# Design review of a minibinder against a Flavobacteriaceae SRPBCC domain-containing protein

A phenylalanine projecting from a target helix was the landmark of this site, lying against both the first and second helices of the starting 92-residue minibinder. It belonged to a hydrophobic patch on the target, an SRPBCC domain-containing protein from Flavobacteriaceae, bordered by a more polar, lysine-rich stretch of strand and loop.

Target sequence: MTSNKITKHSTFKRSVYTEIVINAPIENVWRELTNFKEMPTWSKSLQKIEGNFKKNGQTEVHFMDNKGKVGIYKHELIHFEEGKLFGWSDPFILGIKDNHKYQLEKISETQTKLIQSDEANGFATLFMGNFIMNFFLKSYTEFNQTIKNRIELKN

Starting binder sequence: SDDDDDAERLAELASKARFLINILEDQAEDIADSSGDDPEERRELIRLVAISLAMAFGYGMGVAEASGDEEFARDLREDAAEIMDILRRAAS

Predicted starting complex, target first:
Amino acid sequence: MTSNKITKHSTFKRSVYTEIVINAPIENVWRELTNFKEMPTWSKSLQKIEGNFKKNGQTEVHFMDNKGKVGIYKHELIHFEEGKLFGWSDPFILGIKDNHKYQLEKISETQTKLIQSDEANGFATLFMGNFIMNFFLKSYTEFNQTIKNRIELKN
Amino acid sequence: SDDDDDAERLAELASKARFLINILEDQAEDIADSSGDDPEERRELIRLVAISLAMAFGYGMGVAEASGDEEFARDLREDAAEIMDILRRAAS
Repeated sequence: MTSNKITKHSTFKRSVYTEIVINAPIENVWRELTNFKEMPTWSKSLQKIEGNFKKNGQTEVHFMDNKGKVGIYKHELIHFEEGKLFGWSDPFILGIKDNHKYQLEKISETQTKLIQSDEANGFATLFMGNFIMNFFLKSYTEFNQTIKNRIELKN
Repeated sequence: SDDDDDAERLAELASKARFLINILEDQAEDIADSSGDDPEERRELIRLVAISLAMAFGYGMGVAEASGDEEFARDLREDAAEIMDILRRAAS
């Protein structure tokens, strides 16, 4: 049983929530989560973030799609808390706006929860929202499991 | 320069269009590979994929025209045609 799910908030708004418990201190998880130099060697989704990695920083996010093609997307980090959170909310396509977050919660000195969530918000969500959310659910779940495995093998 | 910034923006938009087209192709293939138990649900899913494809294709062709990217335009036409063929077979 998993907490990972898609939620319909309205006709034009869907969200996806994923989480995983990683058996490592939050500082170790954050270090790996922001090791953008090494990320392309193991991730099939987020590849790196270049630019000003800080609150309201202007960045270029490299993200791999379901066919292995990497796109580069400009994002301002409107979600940011050093050691705990980064993310953005920007127009994506056809008036749909995302709200992508990577968030860490300390469970204990040896366990951290990673939460990855997103949204599709806009008129075209009526037609393609579930298709986009299903992709995000799969992609984020795979990322979460992969970084967990990587961190726990190093420890 | 302003010209380099425009090229980067058009490349970003092309990536978004390609991303959506690729998701829709996967959905079309999933429909075609599944018979499902509810014909009404299947028809509705086909309709949603077709509508989404029309929107994504129109958007992508606009980006291709603005960038003068003939290869991208050709790829979009080929992908859209293939997706429509998949949906047509799935509807029969």

Every structure and effect reported here came from a computed prediction of the complex, not from measurement. Each candidate was made from the running best, initially the starting design, and compared with it.

1. The first candidate was E8->L + F19->V + S52->D. Binder E8 had formed a salt bridge with target K74, F19 had rested against target F92 and F135, and S52 had hydrogen-bonded to the backbone of target F127. The variant seemed, in prediction, to bind far less strongly than the running best. It could not be placed reliably on the target. A smaller hydrophobe, a lost salt bridge or a carboxylate beside the hydrophobic patch could each have contributed.

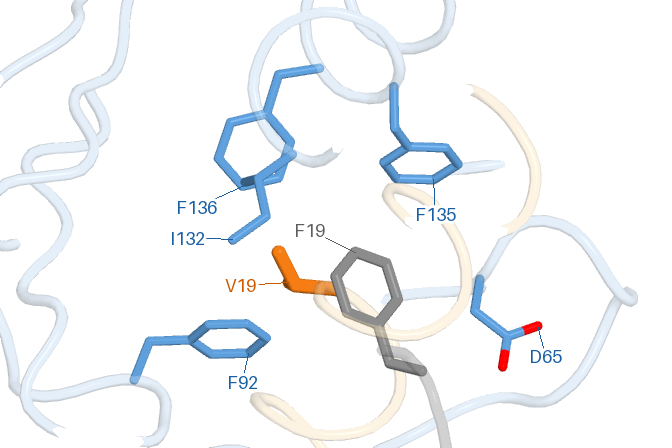
F19->V laid onto the earlier design's pose near target F92, F135 and F136, with the old side chain gray, the new one orange and target residues blue. Dashes in these pictures mark polar contacts in a single prediction; some don't hold up in repeat predictions, and the text doesn't count them.

2. In K16->I + R18->Q + I23->V, binder K16 had lain along target Y73, F92 and I93 and hydrogen-bonded to the backbone of P91 and F92. Binder R18 had touched target K69, and I23 had met target F131 and F135. With these substitutions, the predicted interaction was severely undermined. No dependable binding geometry emerged. Isoleucine cannot supply lysine's side-chain hydrogen bonds, a plausible cost that was not separated from the other changes.

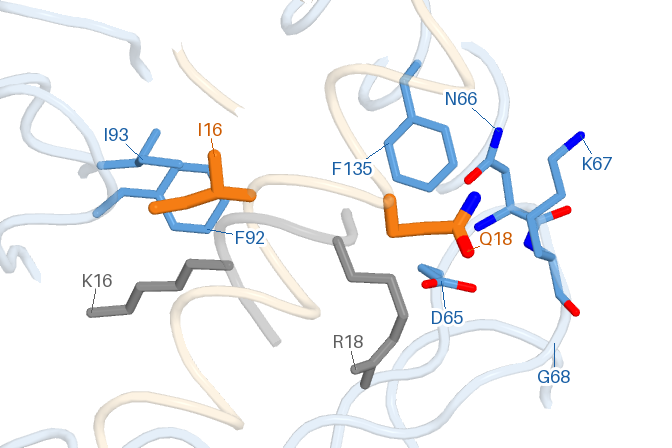
K16->I and R18->Q laid onto the earlier design's pose, with target D65, N66, K67, F92 and I93.

3. E12->D shortened a binder residue that had leaned on target Y73 and hydrogen-bonded to the backbone of K74. If the binder underwent this substitution, its complex was expected to form about as readily. Aspartate only grazed target I72, Y73 and K74, while binder F19 gained target F136 and binder M55 gained target L94 and A124. Either glutamate's contacts mattered little or these gains offset them. The substitution was not kept.

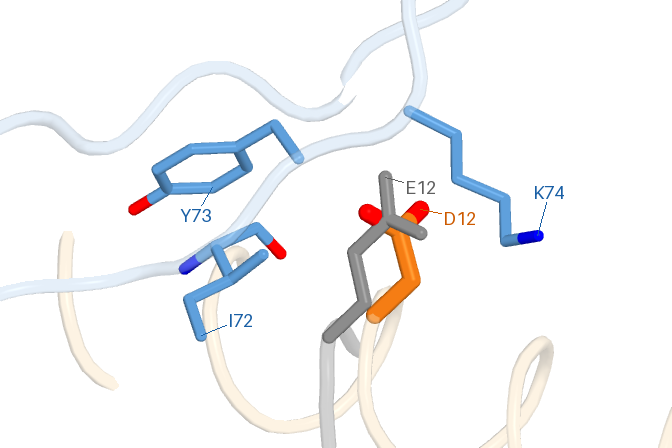
E12->D beside target I72, Y73 and K74.

4. L20->E replaced a binder leucine seated against target I93 and M128. The prediction flagged it as probably far looser than the running best. Glutamate kept both neighbours, but despite some new packing elsewhere, binder K16, D26 and L48 lost their respective contacts with target I93, K67 and F127. The likely cause was the cost of burying a charge among nonpolar side chains.

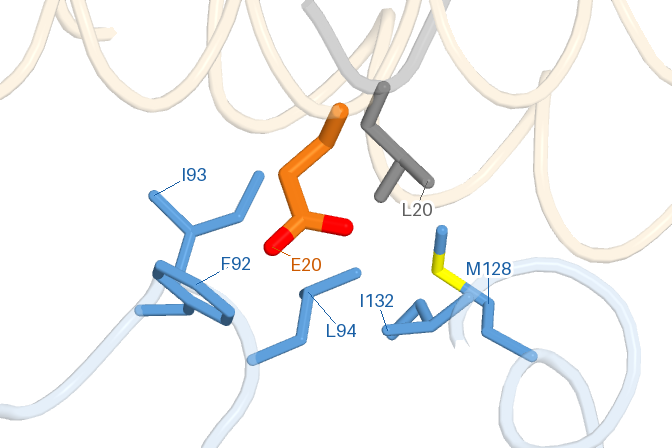
L20->E among target F92, I93, L94, M128 and I132.

5. E12->Q + K16->H + L24->G changed the binder residues that had met target Y73 and K74, the target loop from P91 to I93, and target F131, respectively. If tested, this candidate was expected to come out far behind the running best. Its position on the target was uncertain. Glycine removes packing and tends to destabilize a helix, and histidine lacks lysine's reach, so either may have hurt.

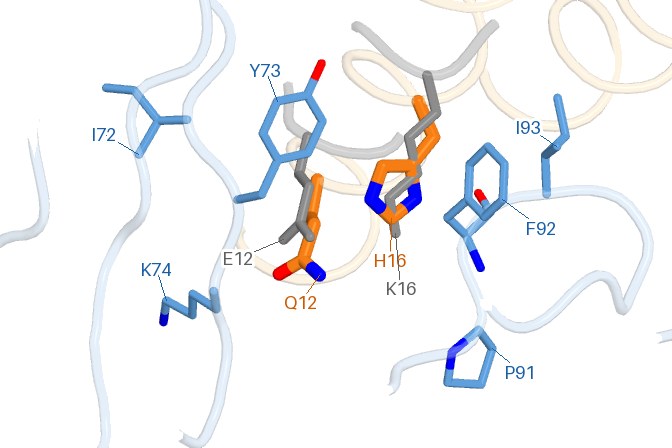
K16->H and E12->Q with target Y73, K74, P91, F92 and I93.

6. A17->V enlarged a binder alanine that had only brushed target I93. When assessed, the binder was predicted to outperform the running best. Valine settled against I93, and binder F19 picked up target F63. The added methyl groups probably filled spare room beside the hydrophobic loop without introducing a polar group that needed a partner. This candidate became the running best, carrying V17 forward.

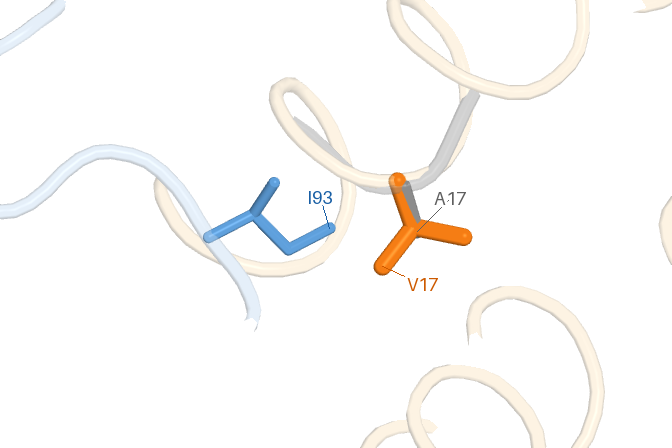
A17->V beside target I93.

7. Next came F19->L + N22->E + L48->K. Binder F19 had touched target F63, D65, F92 and F135; N22 had hydrogen-bonded to target D65 and touched K67; and L48 had covered target F127 and F131. The modelled variant seemed to bind less strongly than the running best. L19 kept F92 and F135, and K48 kept only F131. E22 reached target F135 and the backbone of N66 but sat near the like charge of D65, and binder E25 lost its salt bridge to K67. Several small losses may have added up, with no single substitution clearly responsible.

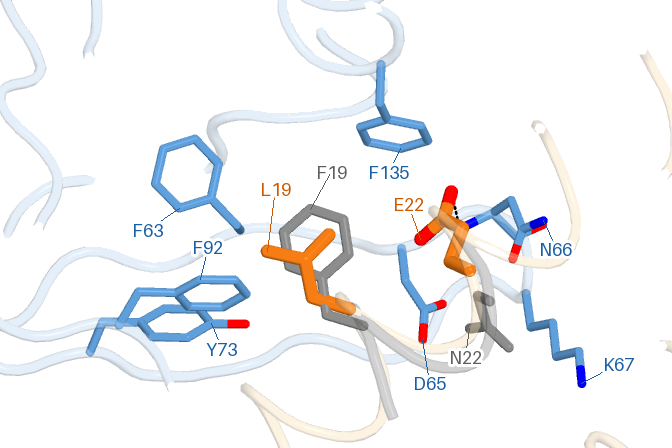
F19->L and N22->E with target F63, D65, N66, K67, F92 and F135.

8. In D30->S + L48->R + Y59->F, binder D30 had scarcely reached target K138, L48 had lain on target F127 and F131, and Y59 on target I93 and L94. Owing to these substitutions, the computed interaction was greatly weakened. S30 made no lasting contact, and F59 kept tyrosine's partners. R48 retained F131 but exchanged F127 for a hydrogen bond to the backbone of target L126. These modest shifts did not explain so large a drop.

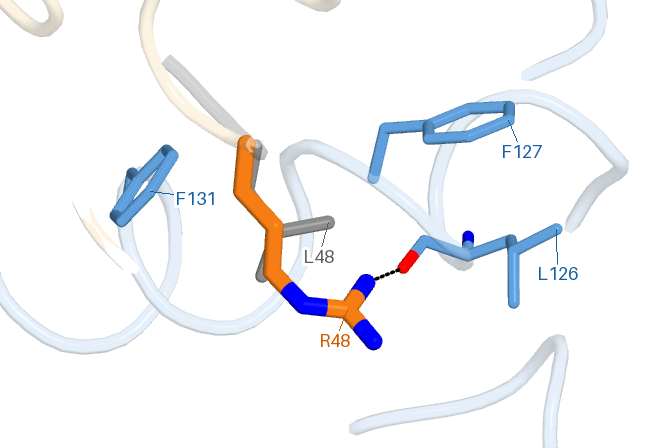
L48->R beside target L126, F127 and F131.

9. F19->L + E25->K + Q27->N altered the binder ring that met target F63, D65, F92 and F135, the glutamate paired with target K67, and the glutamine lying on target F131. With these changes, the complex was predicted to form about as readily as before. L19 held F92 and F135, N27 stayed on F131, and K25 had no stable partner. Neither the ring nor that salt bridge appeared essential, and the running best stood.

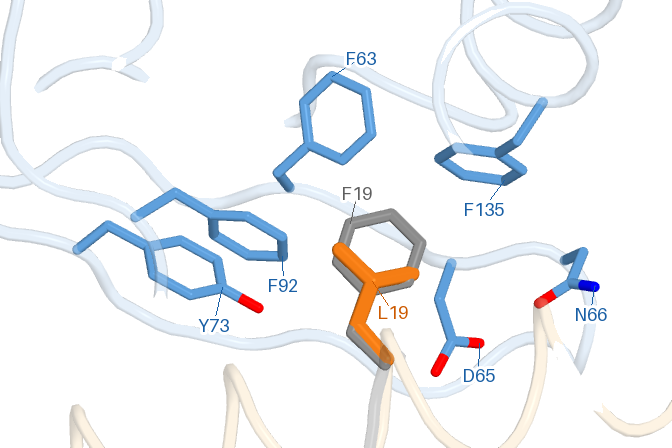
F19->L with target F63, D65, Y73, F92 and F135.

10. In N22->E + V49->A + E70->P, binder N22 had hydrogen-bonded to target D65 and touched K67, V49 had met target F131, and E70, in the third helix, had no regular target contact. The prediction flagged this candidate as probably tighter than the running best. E22 lay against target D65, N66 and F135 and hydrogen-bonded to the N66 backbone, A49 still reached F131, and P70 stayed off the interface. Binder S15, I23 and D26 gained contacts with target Y73, I132 and F135, respectively, while F19 lost target F63 and D65. A better-seated first helix may have outweighed repulsion between E22 and D65, but candidate 7 had also contained E22, so the credit belonged to the combination. All three substitutions entered the running best.

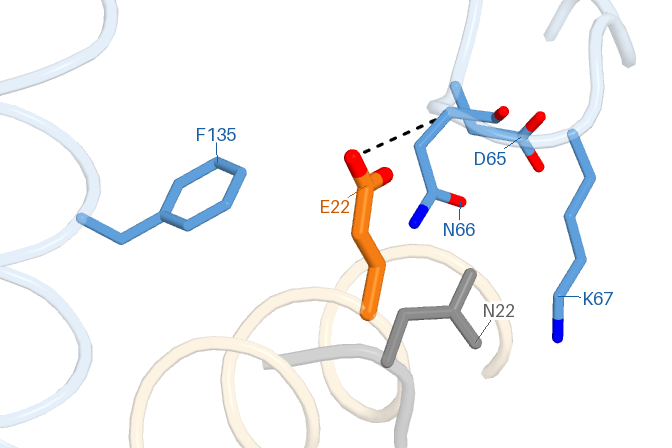
N22->E with target D65, N66, K67 and F135.

11. E8->L + I23->P + S52->D replaced the binder's salt-bridge partner for target K74, the isoleucine nestled among target F131, I132 and F135, and the serine bonded to the backbone of target F127. In a test, it would be expected to finish far behind the running best. No trustworthy arrangement of the complex was found. Proline probably distorted the first helix, although the other two substitutions had also appeared in candidate 1 and remained suspect.

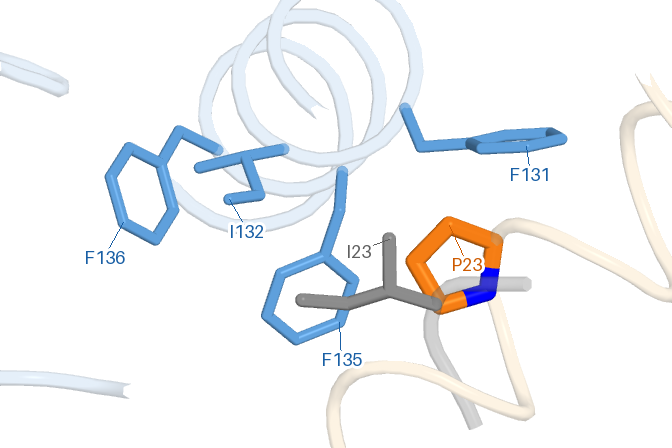
I23->P near target F131, I132, F135 and F136.

12. E40->D shortened a residue of the binder's second helix that had no persistent target contact. On assessment, the modelled binder performed like the running best. Aspartate likewise found no partner, though binder E8 added packing against target K74. Keeping the same charge away from the interface presumably changed little, and the substitution was not adopted.

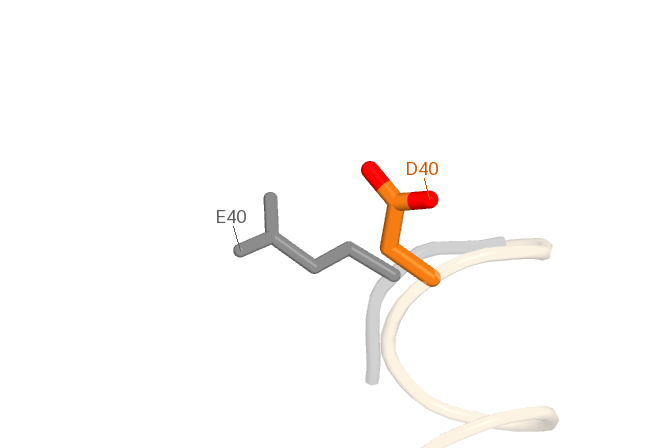
E40->D, with no target residue close enough to be drawn.

13. L48->K alone changed the binder leucine spanning target F127 and F131. The variant seemed, by computation, to bind about as strongly as the running best. Lysine lost F127 but retained F131, perhaps laying its aliphatic stem on the ring with its charge toward water. That argued against K48 as the sole cause of the decline in candidate 7. The running best kept leucine.

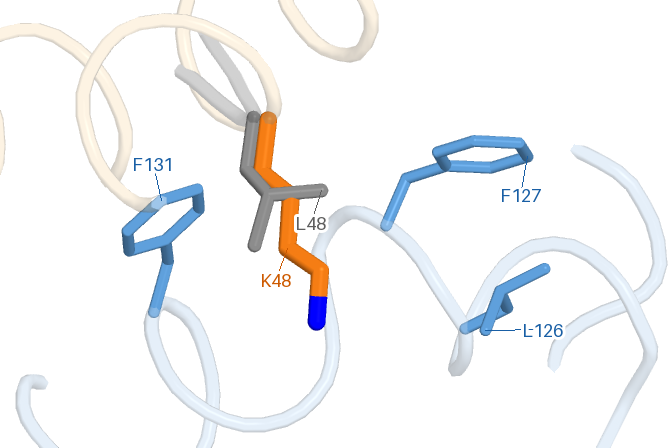
L48->K beside target L126, F127 and F131.

14. In K16->E + R18->I + A56->Q, binder K16 had stretched across target Y73, F92 and I93 and hydrogen-bonded to the P91 backbone. Binder R18 had sat near the like charge of target K69, and A56 had skimmed target L94. Through these substitutions, the predicted interaction was badly undermined. E16 and Q56 made only glancing contacts, I18 made no steady one, and binder E12 and S15 lost their hydrogen bonds to target K74 and Y73. Losing K16 was a plausible cause, as in candidates 2 and 5, since a carboxylate cannot donate a hydrogen bond to a backbone carbonyl.

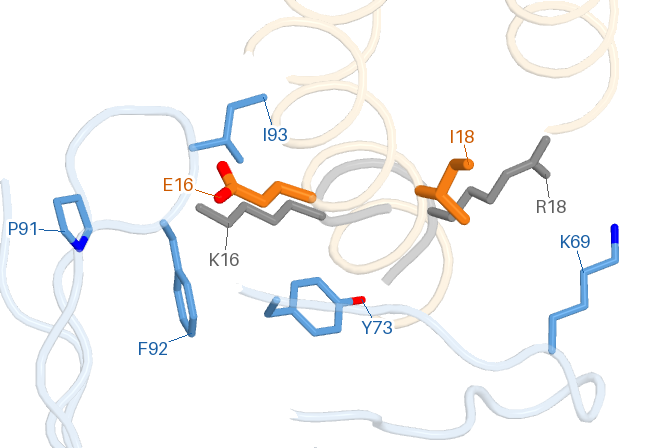
K16->E and R18->I with target K69, Y73, P91, F92 and I93.

15. S35->P changed a binder loop residue with no settled target contact. If the binder took this substitution, its complex was expected to form about as readily. Proline also stayed clear of the target, and the loop probably accommodated its restricted backbone. It was not carried forward.

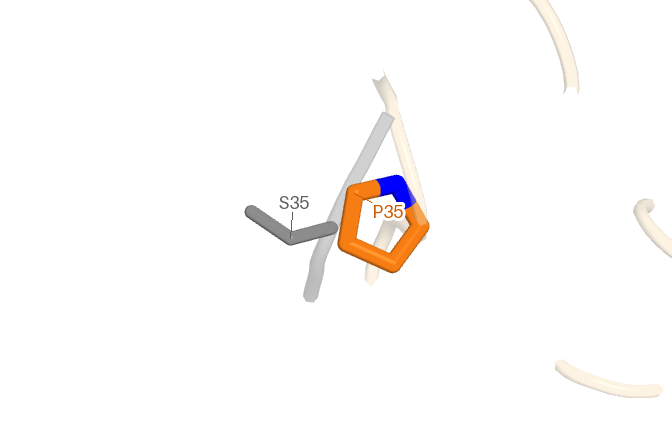
S35->P, with no target residue near enough to be shown.

16. F19->L alone replaced the binder ring that now lay against target F92, F135 and F136. The prediction flagged it as probably indistinguishable from the running best. Leucine kept only F92, suggesting that a sizeable hydrophobe sufficed here and that the additional aromatic contacts contributed little. The running best retained F19.

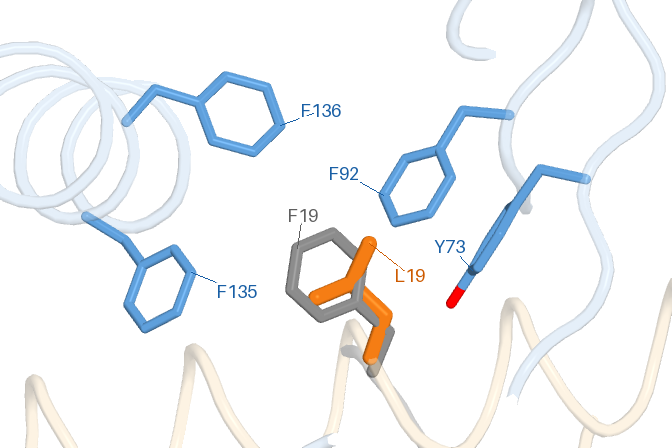
F19->L with target Y73, F92, F135 and F136.

17. In D38->E + L45->K + E65->R, binder L45 had lightly touched target F131, while binder D38 and E65 had no consistent target partners. If tested, the candidate was expected to come out level with the running best. K45 remained at the fringe of F131, and the other two stayed uninvolved, probably leaving all three charges in solvent. None was kept.

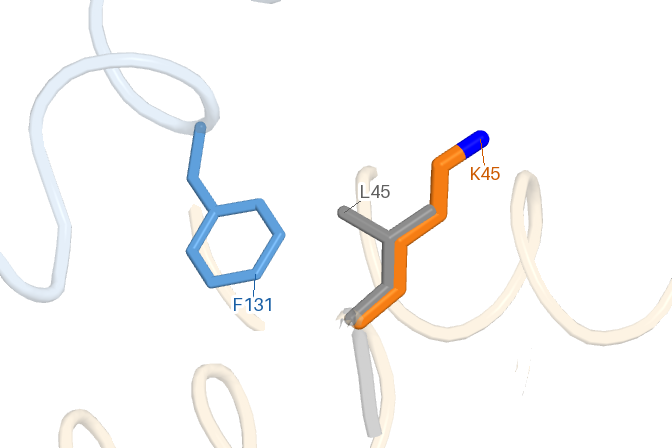
L45->K near target F131.

18. E25->L replaced a binder glutamate that by now made only faint contact with target K67. Once assessed, the binder was predicted to perform like the running best. Leucine did not engage the target, which agreed with candidate 9 in suggesting that this position contributed little. The running best was unchanged.

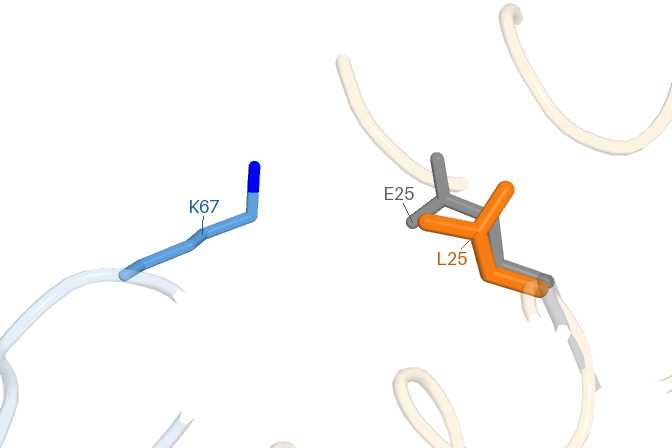
E25->L near target K67.

The best design overall was candidate 10, which carried A17->V + N22->E + V49->A + E70->P. It was predicted to bind far better than the starting design, and its interface was modelled with confidence.

Final binder sequence: SDDDDDAERLAELASKVRFLIEILEDQAEDIADSSGDDPEERRELIRLAAISLAMAFGYGMGVAEASGDPEFARDLREDAAEIMDILRRAAS

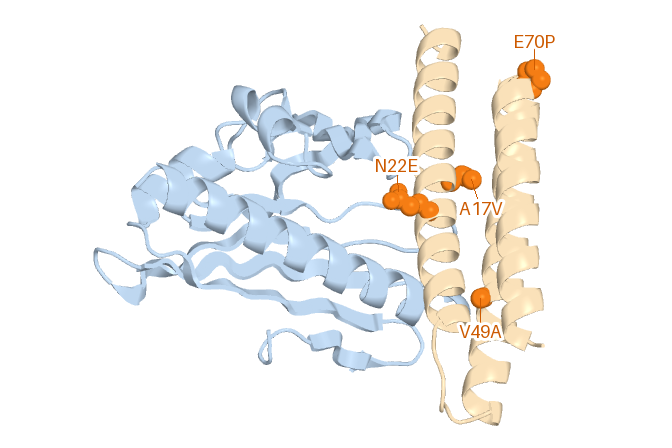
The final complex, with the target pale blue, the binder pale orange and the side chains that differ from the start as orange spheres.

The predictions favored a binder that covered the target's F92, I93 and L94 loop and its F127, M128, F131 and F135 helix face with nonpolar side chains. Binder V17, F19, L20, I23 and L24 supplied these from the first helix, supported by L48, A49, I51, M55 and Y59 from the second. Single substitutions gave the clearest guidance: valine over alanine at 17, leucine over a charged glutamate at 20, and either phenylalanine or leucine at 19.

Around that core, the favored design kept binder K16 and S52, a long donor and a small hydroxyl that hydrogen-bonded to the target backbone. Every candidate that changed either was predicted to be far weaker, though neither was changed alone. Glutamate at 22, reaching the backbone of target N66, was favored together with A49 and P70. Binder E8 paired with target K74, binder D26 and D30 with target K138, and binder D79 with target K67, but the value of these salt bridges was not isolated.

The predictions left room for variation at binder positions 12, 25, 27, 35, 38, 40, 45 and 65, and for lysine at 48. They argued most directly against burying a carboxylate at 20 and, on evidence from combined substitutions only, against aspartate at 52, proline or glycine at 23 and 24 respectively, and giving up K16. They also favored rechecking combinations, since substitutions tolerated separately were not always tolerated together.